# Fitting a minibinder to a Cytophagales metallophosphoesterase

This site on a Cytophagales metallophosphoesterase mixes aromatic and aliphatic side chains with charged ones. A binder must cover the greasy surface without burying unpaired charges. Ours has 63 residues and two helices. All structures and binding effects here are computational estimates, still awaiting experimental confirmation.

Target: MHLIAIGDIHGRDVWKEVKEKPSDKLIFVGDYVDPHRPIPDDRVIRNLEEIIEFRRQEPDRVVLLLGNHDAQYLHFPNYSCSGYRPDLQSVYGKIFQDNHDLFQIAFQYKKTLFTHAGVSGKWYSHHRDIWPLFPANTFADTLNSVYQSEHRDVLFEAGAVRGGSDRCSGPIWADKSETQRDYFIFHQVVGHSRVPYITRMGGPVASITYIDVFDTQVDIYEVFG

Starting binder: GEEFTEEAFEILNDFLNSAENFMNMLENDGFDEDDEEFTAAVLRIFEDMFDDMMEDMREAKEQ

The predicted pose of the binder on its target:
């Protein structure tokens, strides 16, 4: 198995070069919209549509994770975050809603867990009563089931480091400071926290790798096994 | 300490169920008990679960 994980998009089209590299899976970690630097709105919209079309053309290869910037339009008025564009809500909301079944909270291959921001041990433990309600073969499947349930909100919790009021952040919001020394029991691969280069914390059995690097370089994370 | 109510018993049972669920996840994924950092991560999860359970107990006692 050869997996490629691509960091936060934010309207960038670098994924078009990455898609040409052979792989069994290509995982987008989310945040497809709300660019950090000026990009014309029509280009950002078209880029999102092209990513969705790519997923539809290669459904066995392409995995689309949901980021906090995407969720704010998909689930309006819930889960808002900085950089919200009220003038683009109708366009983004329609695109995400029409294609909502293509986006998921987590993906897992063996002990490698992919989420937008990361699962901290503290967040897992705080919501300990939820997990037995959603039995599944993988924890990623449990997270995706929680997203479809009445317990969805816990996934979008945001702690003080990210400007929220929750006790700790969930897998859509967790800051690097919340996960880097509390990275749970998987090999995690996450975006959301900007880093200048791909950064790995942990050891040979459990770790977390931050791949939101496109502000500084074009690089991707590869998993073999 | 203060005498526990039925709420305190439910809090303890929920903790035990949650801990069992976590142990089942570890067994299914085939964890390596010889790795010191992995073992420490597992213990932190149990400690955090326990600490949260104790906070729930303290809140129940203050009713």
């Amino acid at each position: 198995m050869h997996l490629i994980a691509i960091g936060d998009i934010h309207g960038r089209d670098v994924w078009k070069e990455v898609k040409e590299k052979p792989s069994d899976k290509l995982i987008f970690v989310g945040d497809y919209v709300d660019p950090h630097r000026p990009i014309p709105d029509d280009r950002v919209i078209r880029n999102l549509e092209e990513i969705i079309e790519f997923r539809r053309q290669e459904p066995d290869r392409v995995v689309l994770l949901l980021g906090n910037h995407d969720a704010q339009y998909l689930h309006f008025p819930n889960y808002s975050c900085s950089g919200y564009r009220p003038d683009l809500q109708s366009v983004y909301g329609k695109i995400f809603q029409d294609n909502h079944d293509l986006f998921q909270i987590a993906f897992q291959y063996k002990k490698t867990l992919f989420t937008h921001a990361g699962v901290s041990g503290k967040w897992y433990s705080h919501h300990r009563d939820i997990w037995p309600l959603f039995p599944a073969n993988t924890f990623a499947d449990t997270l995706n089931s929680v997203y479809q349930s009445e317990h969805r909100d816990v996934l979008f919790e945001a702690g003080a480091v990210r400007g929220g009021s929750d006790r700790c952040s969930g897998p859509i919001w967790a800051d690097k400071s919340e996960t880097q020394r509390d990275y749970f029991i998987f090999h995690q691969v996450v975006g959301h926290s900007r880093v200048p280069y791909i950064t790995r914390m942990g050891g040979p059995v459990a770790s977390i790798t931050y791949i939101d690097v496109f502000d500084t370089q074009v690089d991707i994370y590869e998993v073999f096994g | 300490g203060e005498e526990f109510t039925e709420e305190a018993f439910e809090i303890l049972n929920d903790f035990l169920n949650s801990a069992e669920n976590f142990m089942n996840m570890l067994e299914n994924d085939g964890f390596d008990e010889d790795d010191e950092e992995f073992t420490a991560a597992v213990l932190r999860i149990f400690e955090d679960m326990f600490d949260d359970m104790m906070e729930d107990m303290r809140e129940a006692k203050e009713q």

Each step alters the binder's parent sequence, the best design so far, and is compared with it.

## p.Asp14Trp

Asp14, in helix 1, sits near the like-charged target Asp129. Against the target, p.Asp14Trp makes for a far worse predicted binder. No reliable pose emerges; the indole may be too bulky for this polar spot.

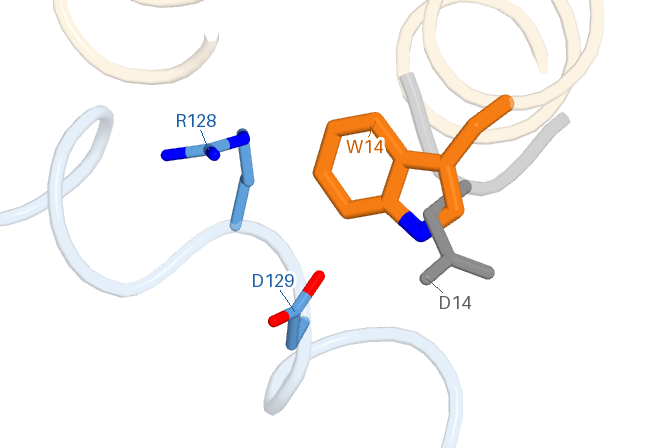
The p.Asp14Trp site with target Arg128 and Asp129 (old side chain gray, new orange, target blue). Dashes in these pictures mark polar contacts in a single prediction; the text goes by what most predictions agree on, which may be fewer bonds.

## p.Asp48Thr

Asp48, in helix 2, lies near target Asp182. After p.Asp48Thr, the binder is expected to hold on far more loosely than its parent. Its placement is uncertain, but β-branched threonine may weaken the helix, outweighing any relief of repulsion.

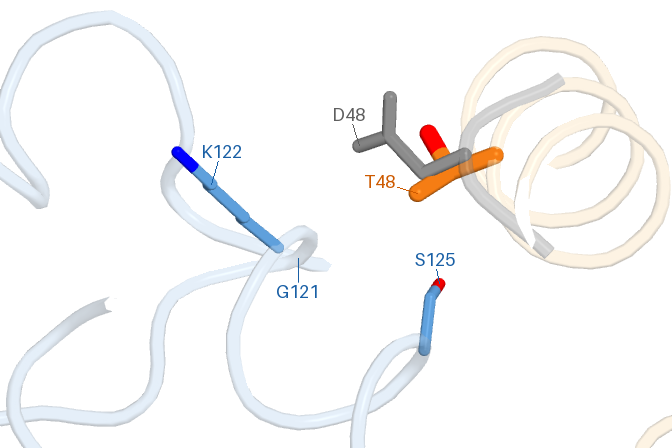
The p.Asp48Thr site with target Gly121, Lys122 and Ser125.

## p.Met49Tyr

Met49, in helix 2, rests against target Tyr124, Ser125 and Arg128. With p.Met49Tyr, the binder may well bind far less avidly, by prediction. There is no dependable pose; a rigid ring perhaps cannot follow the contours that flexible methionine does.

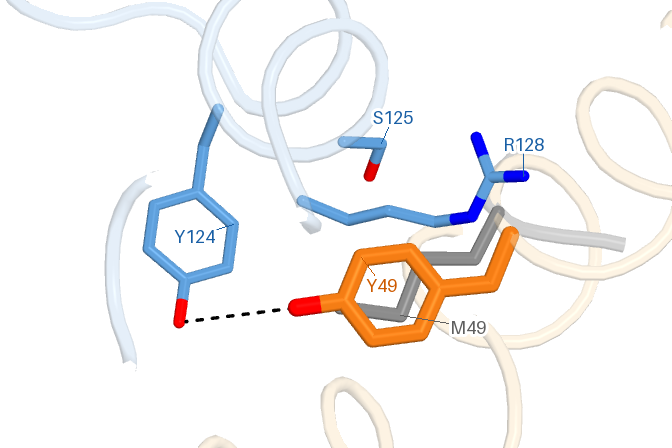
The p.Met49Tyr site with target Tyr124, Ser125 and Arg128.

## p.Ser18Met

Ser18, in helix 1, nestles against target Arg128, hydrogen-bonding to its backbone and to target Asp129. We try p.Ser18Met, and modelled binding drops steeply. No convincing complex forms, possibly because space here is tight.

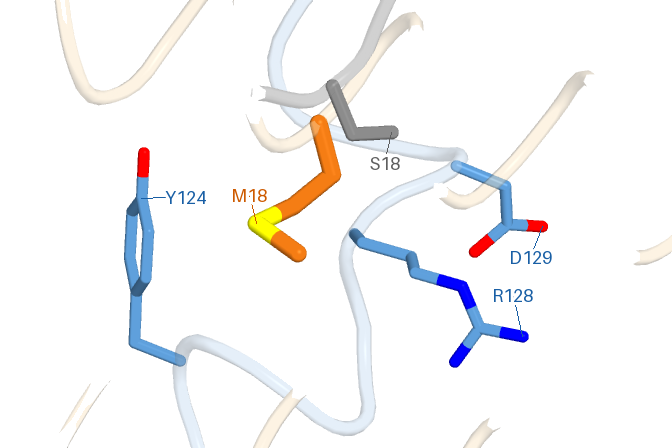
The p.Ser18Met site with target Tyr124, Arg128 and Asp129.

## p.Leu26Tyr/p.Asp35Met/p.Asp52His

Leu26 (helix 1) meets target Ile185, Asp35 (loop) meets target Val205, and Asp52 (helix 2) grazes target Ser125, His126, Arg128 and Arg167. This variant shows far poorer predicted binding. With no trustworthy pose, no single substitution can be blamed.

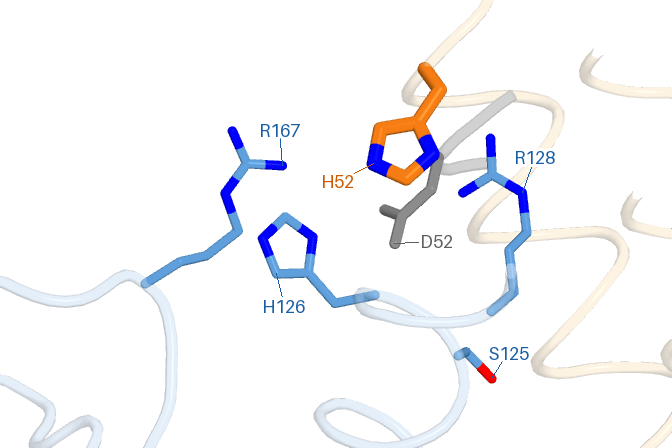
The p.Asp52His site, overlaid on the parent's pose, with target Ser125, His126, Arg128 and Arg167.

## p.Asn21Leu/p.Glu37Ile/p.Ala41Trp

Asn21, in helix 1, lies against target Trp131 and Pro132. In helix 2, Glu37 skims target Tyr183, Gly202 and Gly203, and Ala41 skims target Phe184. In silico, the variant's affinity declines sharply relative to the parent. Its pose is unresolved, and crowding by tryptophan is only one possibility.

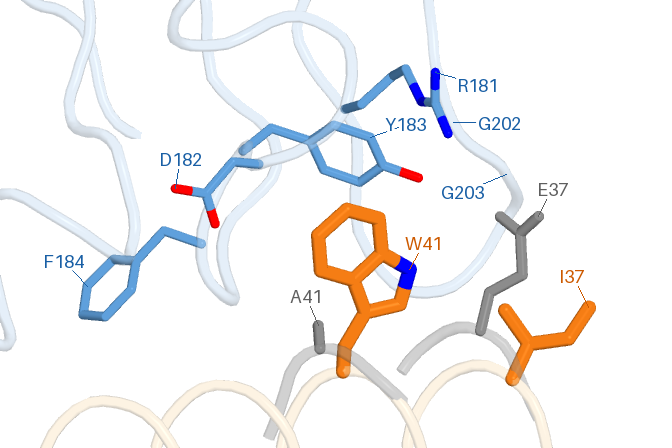
The p.Ala41Trp and p.Glu37Ile sites with target Tyr183, Phe184, Gly202 and Gly203.

## p.Phe15Tyr/p.Asn21Leu/p.Asp35Pro

Phe15, in helix 1, brushes target Arg128; Asn21 meets target Trp131 and Pro132, and Asp35 meets target Val205. Together, these substitutions make for a far worse predicted binder, with no settled pose. Leu21 recurs from the previous step, but is never tested alone.

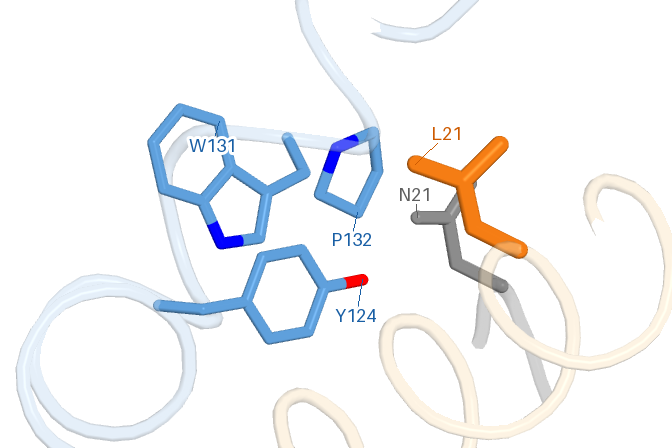
The p.Asn21Leu site with target Tyr124, Trp131 and Pro132.

## p.Ala41Leu

Ala41 only just reaches target Phe184. After p.Ala41Leu, the binder is expected to hold on more tightly than its parent. Leucine lightly touches target Tyr183, Phe184, Ile185, Val205 and Ala206, and binder Glu37 settles against target Val205. Leucine plausibly fills spare hydrophobic space, and it joins the parent sequence.

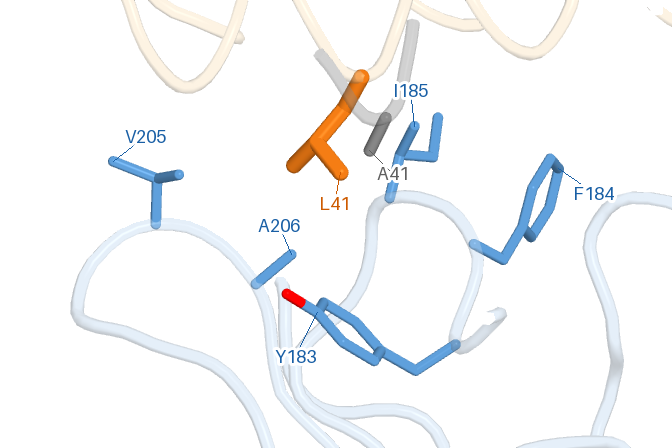
The p.Ala41Leu site with target Tyr183, Phe184, Ile185, Val205 and Ala206.

## p.Ser18Asp

Ser18 still hydrogen-bonds to target Asp129 and the Arg128 backbone. With p.Ser18Asp, the binder may well bind far less avidly, according to the model. Aspartate trades those bonds for a salt bridge to target Arg128, and binder Asn21 leaves target Trp131. The larger, charged group may displace the helix.

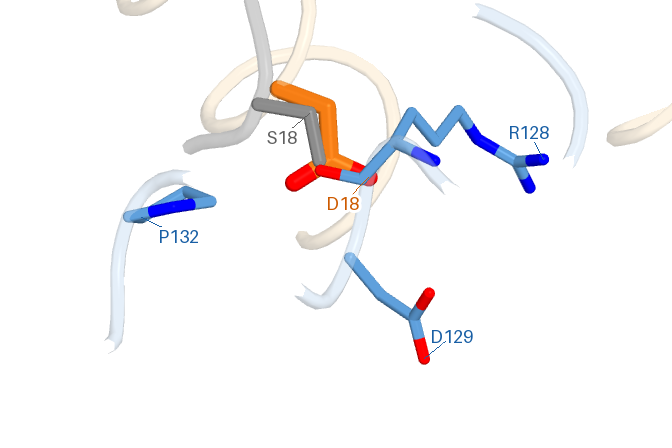
The p.Ser18Asp site with target Arg128, Asp129 and Pro132.

## p.Asp29Glu

Asp29, in helix 1, makes glancing contact with target Gln108, Lys111, Asn137, Thr138 and Phe186. We try p.Asp29Glu, and modelled binding rises. Glutamate hydrogen-bonds to target Gln108 and the Phe139 backbone and leans on target Phe186. The extra methylene likely supplies the needed reach. Glu29 joins Leu41 in the parent sequence.

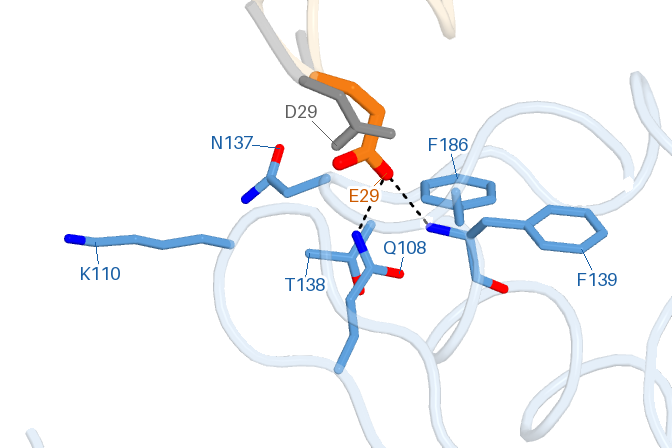
The p.Asp29Glu site with target Gln108, Phe139 and Phe186.

## p.Met53Asp

Met53, in helix 2, grazes target Arg128. The p.Met53Asp variant shows poorer predicted binding. Aspartate forms a salt bridge with that arginine, but binder Ser18 loses its backbone hydrogen bond there and binder Asn21 loses target Trp131. The new ion pair seems not to repay the disturbance to helix 1.

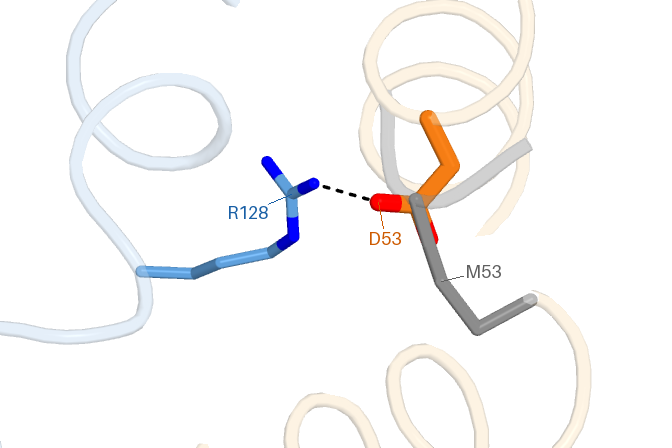
The p.Met53Asp site with target Arg128.

## p.Ser18Asp with Glu29 present

In the current parent, Ser18 touches target Arg128 and bonds to its backbone. In silico, the p.Ser18Asp variant's affinity declines relative to that parent. Aspartate again pairs with target Arg128 but now sits near the like-charged Asp129, and binder Asn21 again loses target Trp131. Both size and charge may count against it.

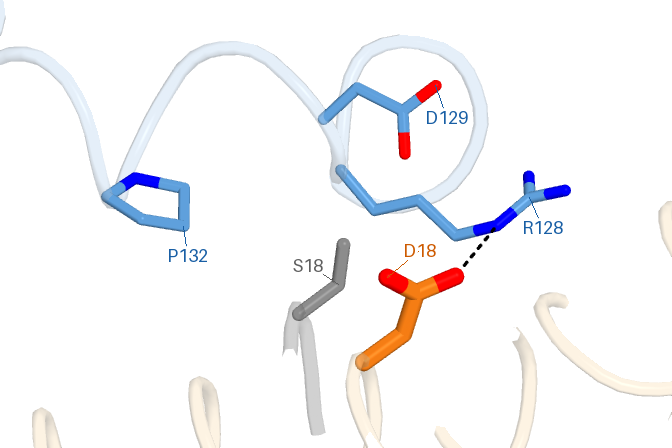
The p.Ser18Asp site with target Arg128, Asp129 and Pro132.

## p.Arg44Lys

Arg44, in helix 2, lies against target Asp182 in a salt bridge and hydrogen-bonds to the target's Arg181 backbone. The p.Arg44Lys substitution leaves predicted binding about unchanged. Lysine keeps only the salt bridge, suggesting that charge matters most. The parent retains arginine.

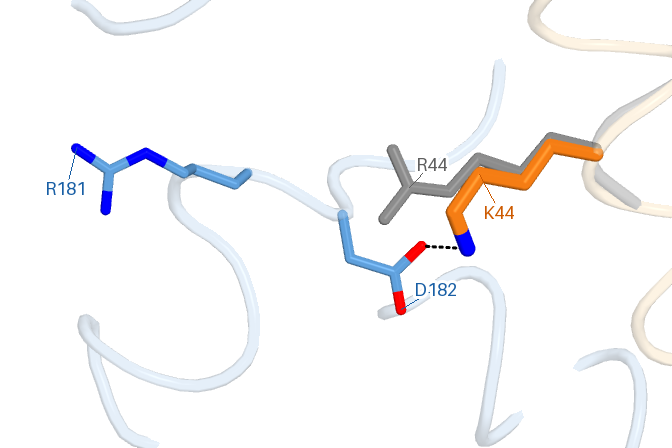
The p.Arg44Lys site with target Arg181 and Asp182.

## p.Glu37Ile

Glu37 now rests on target Pro204 and Val205. After p.Glu37Ile alone, the binder is expected to hold on more loosely than its parent. Isoleucine keeps only Val205, and binder Asn17 loses target Pro132. A shorter, branched side chain may cover this loop less well.

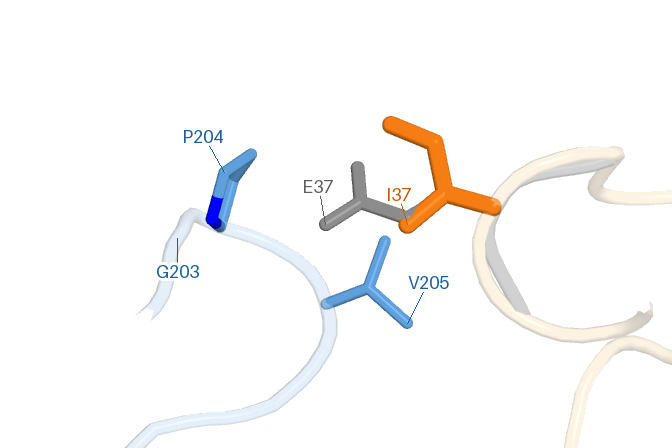
The p.Glu37Ile site with target Gly203, Pro204 and Val205.

## p.Phe22Gly/p.Phe31His/p.Leu41Phe

Phe22 (helix 1) presses on target Tyr124, Phe184 and Ile185, and Phe31 (loop) on target Lys111, Ile185 and Phe186; Leu41 lightly contacts the patch around target Phe184. With these substitutions, the binder may well bind far less avidly, by prediction. No credible pose remains. Lost hydrophobic packing is a plausible cause, though the effects cannot be separated.

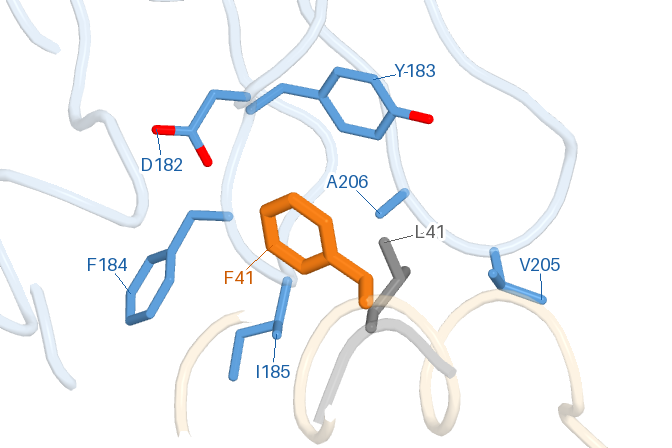
The p.Leu41Phe site, overlaid on the parent's pose, with target Tyr183, Phe184, Ile185 and Val205.

## p.Asn21Phe/p.Phe22Trp/p.Glu55Asp

Asn21 touches target Trp131 and Pro132, Phe22 touches target Tyr124, Phe184 and Ile185, and Glu55 (helix 2) has no lasting partner. We try all three substitutions, and modelled binding drops steeply. Phe21 adds target Phe139 and Thr142, Trp22 keeps the same partners, and Asp55 stays free. However, binder Glu29 loses its bond to target Phe139, and binder Gly30 and Phe31 lose target Lys111. The added bulk may pry that end away.

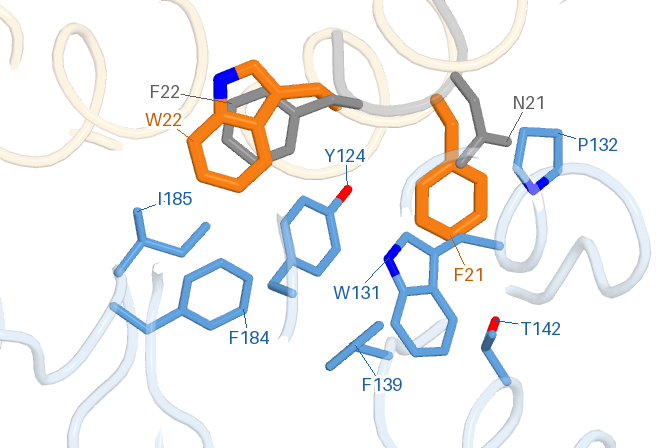
The p.Asn21Phe and p.Phe22Trp sites with target Tyr124, Trp131, Phe139, Phe184 and Ile185.

## p.Phe9Arg/p.Ser18Gly/p.Glu62Ala

Phe9 (helix 1) and Glu62 (helix 2) make no persistent target contact, while Ser18 bonds to the target's Arg128 backbone. This variant shows better predicted binding and is kept. Arg9 and Ala62 remain off the interface, Gly18 grazes target Arg128 and Pro132, and binder Asp14 now touches target Asp129. Glycine may allow a closer approach, but no substitution can be credited alone.

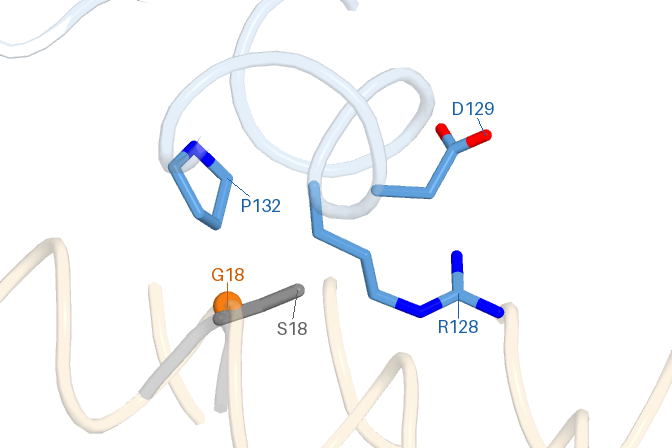
The p.Ser18Gly site with target Arg128, Asp129 and Pro132.

## What the target wants

The best design, p.Phe9Arg/p.Ser18Gly/p.Asp29Glu/p.Ala41Leu/p.Glu62Ala, is predicted to bind far better than the start, with a confidently modelled interface.

Final binder: GEEFTEEAREILNDFLNGAENFMNMLENEGFDEDDEEFTALVLRIFEDMFDDMMEDMREAKAQ

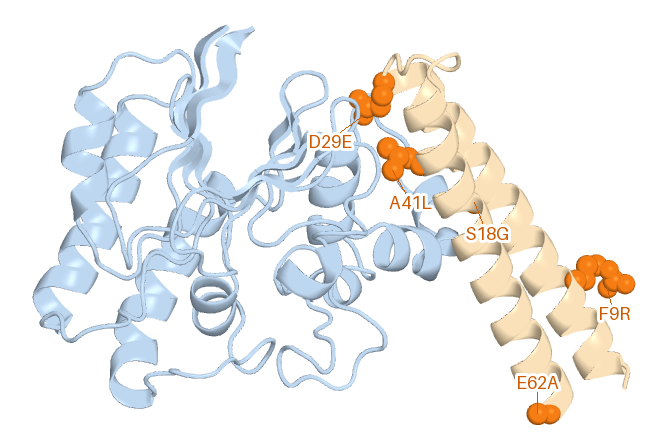
The final complex, with target pale blue, binder pale orange and substituted side chains as orange spheres.

The predictions favor a hydrophobic center: binder Phe22, Phe31, Phe38, Ile45 and Met49 covering target Tyr124, Phe184, Ile185 and Phe186, with Met25 on target Phe139 and a medium aliphatic side chain at binder position 41.

Around it, they favor glutamate at binder position 29 to reach target Gln108 and the Phe139 backbone, glutamate over isoleucine at 37, a positive charge at 44 for target Asp182, and a small, neutral residue at 18. Binder Asp48, Asp52 and Asp56 pair with target Lys122, Arg167 and Arg128, respectively.

The predictions disfavor large aromatics at binder positions 14 and 49, threonine at 48, and, less certainly, extra bulk at 21 and 22. They also discourage aspartate at 18 or 53, where a new salt bridge to target Arg128 comes at the expense of existing contacts.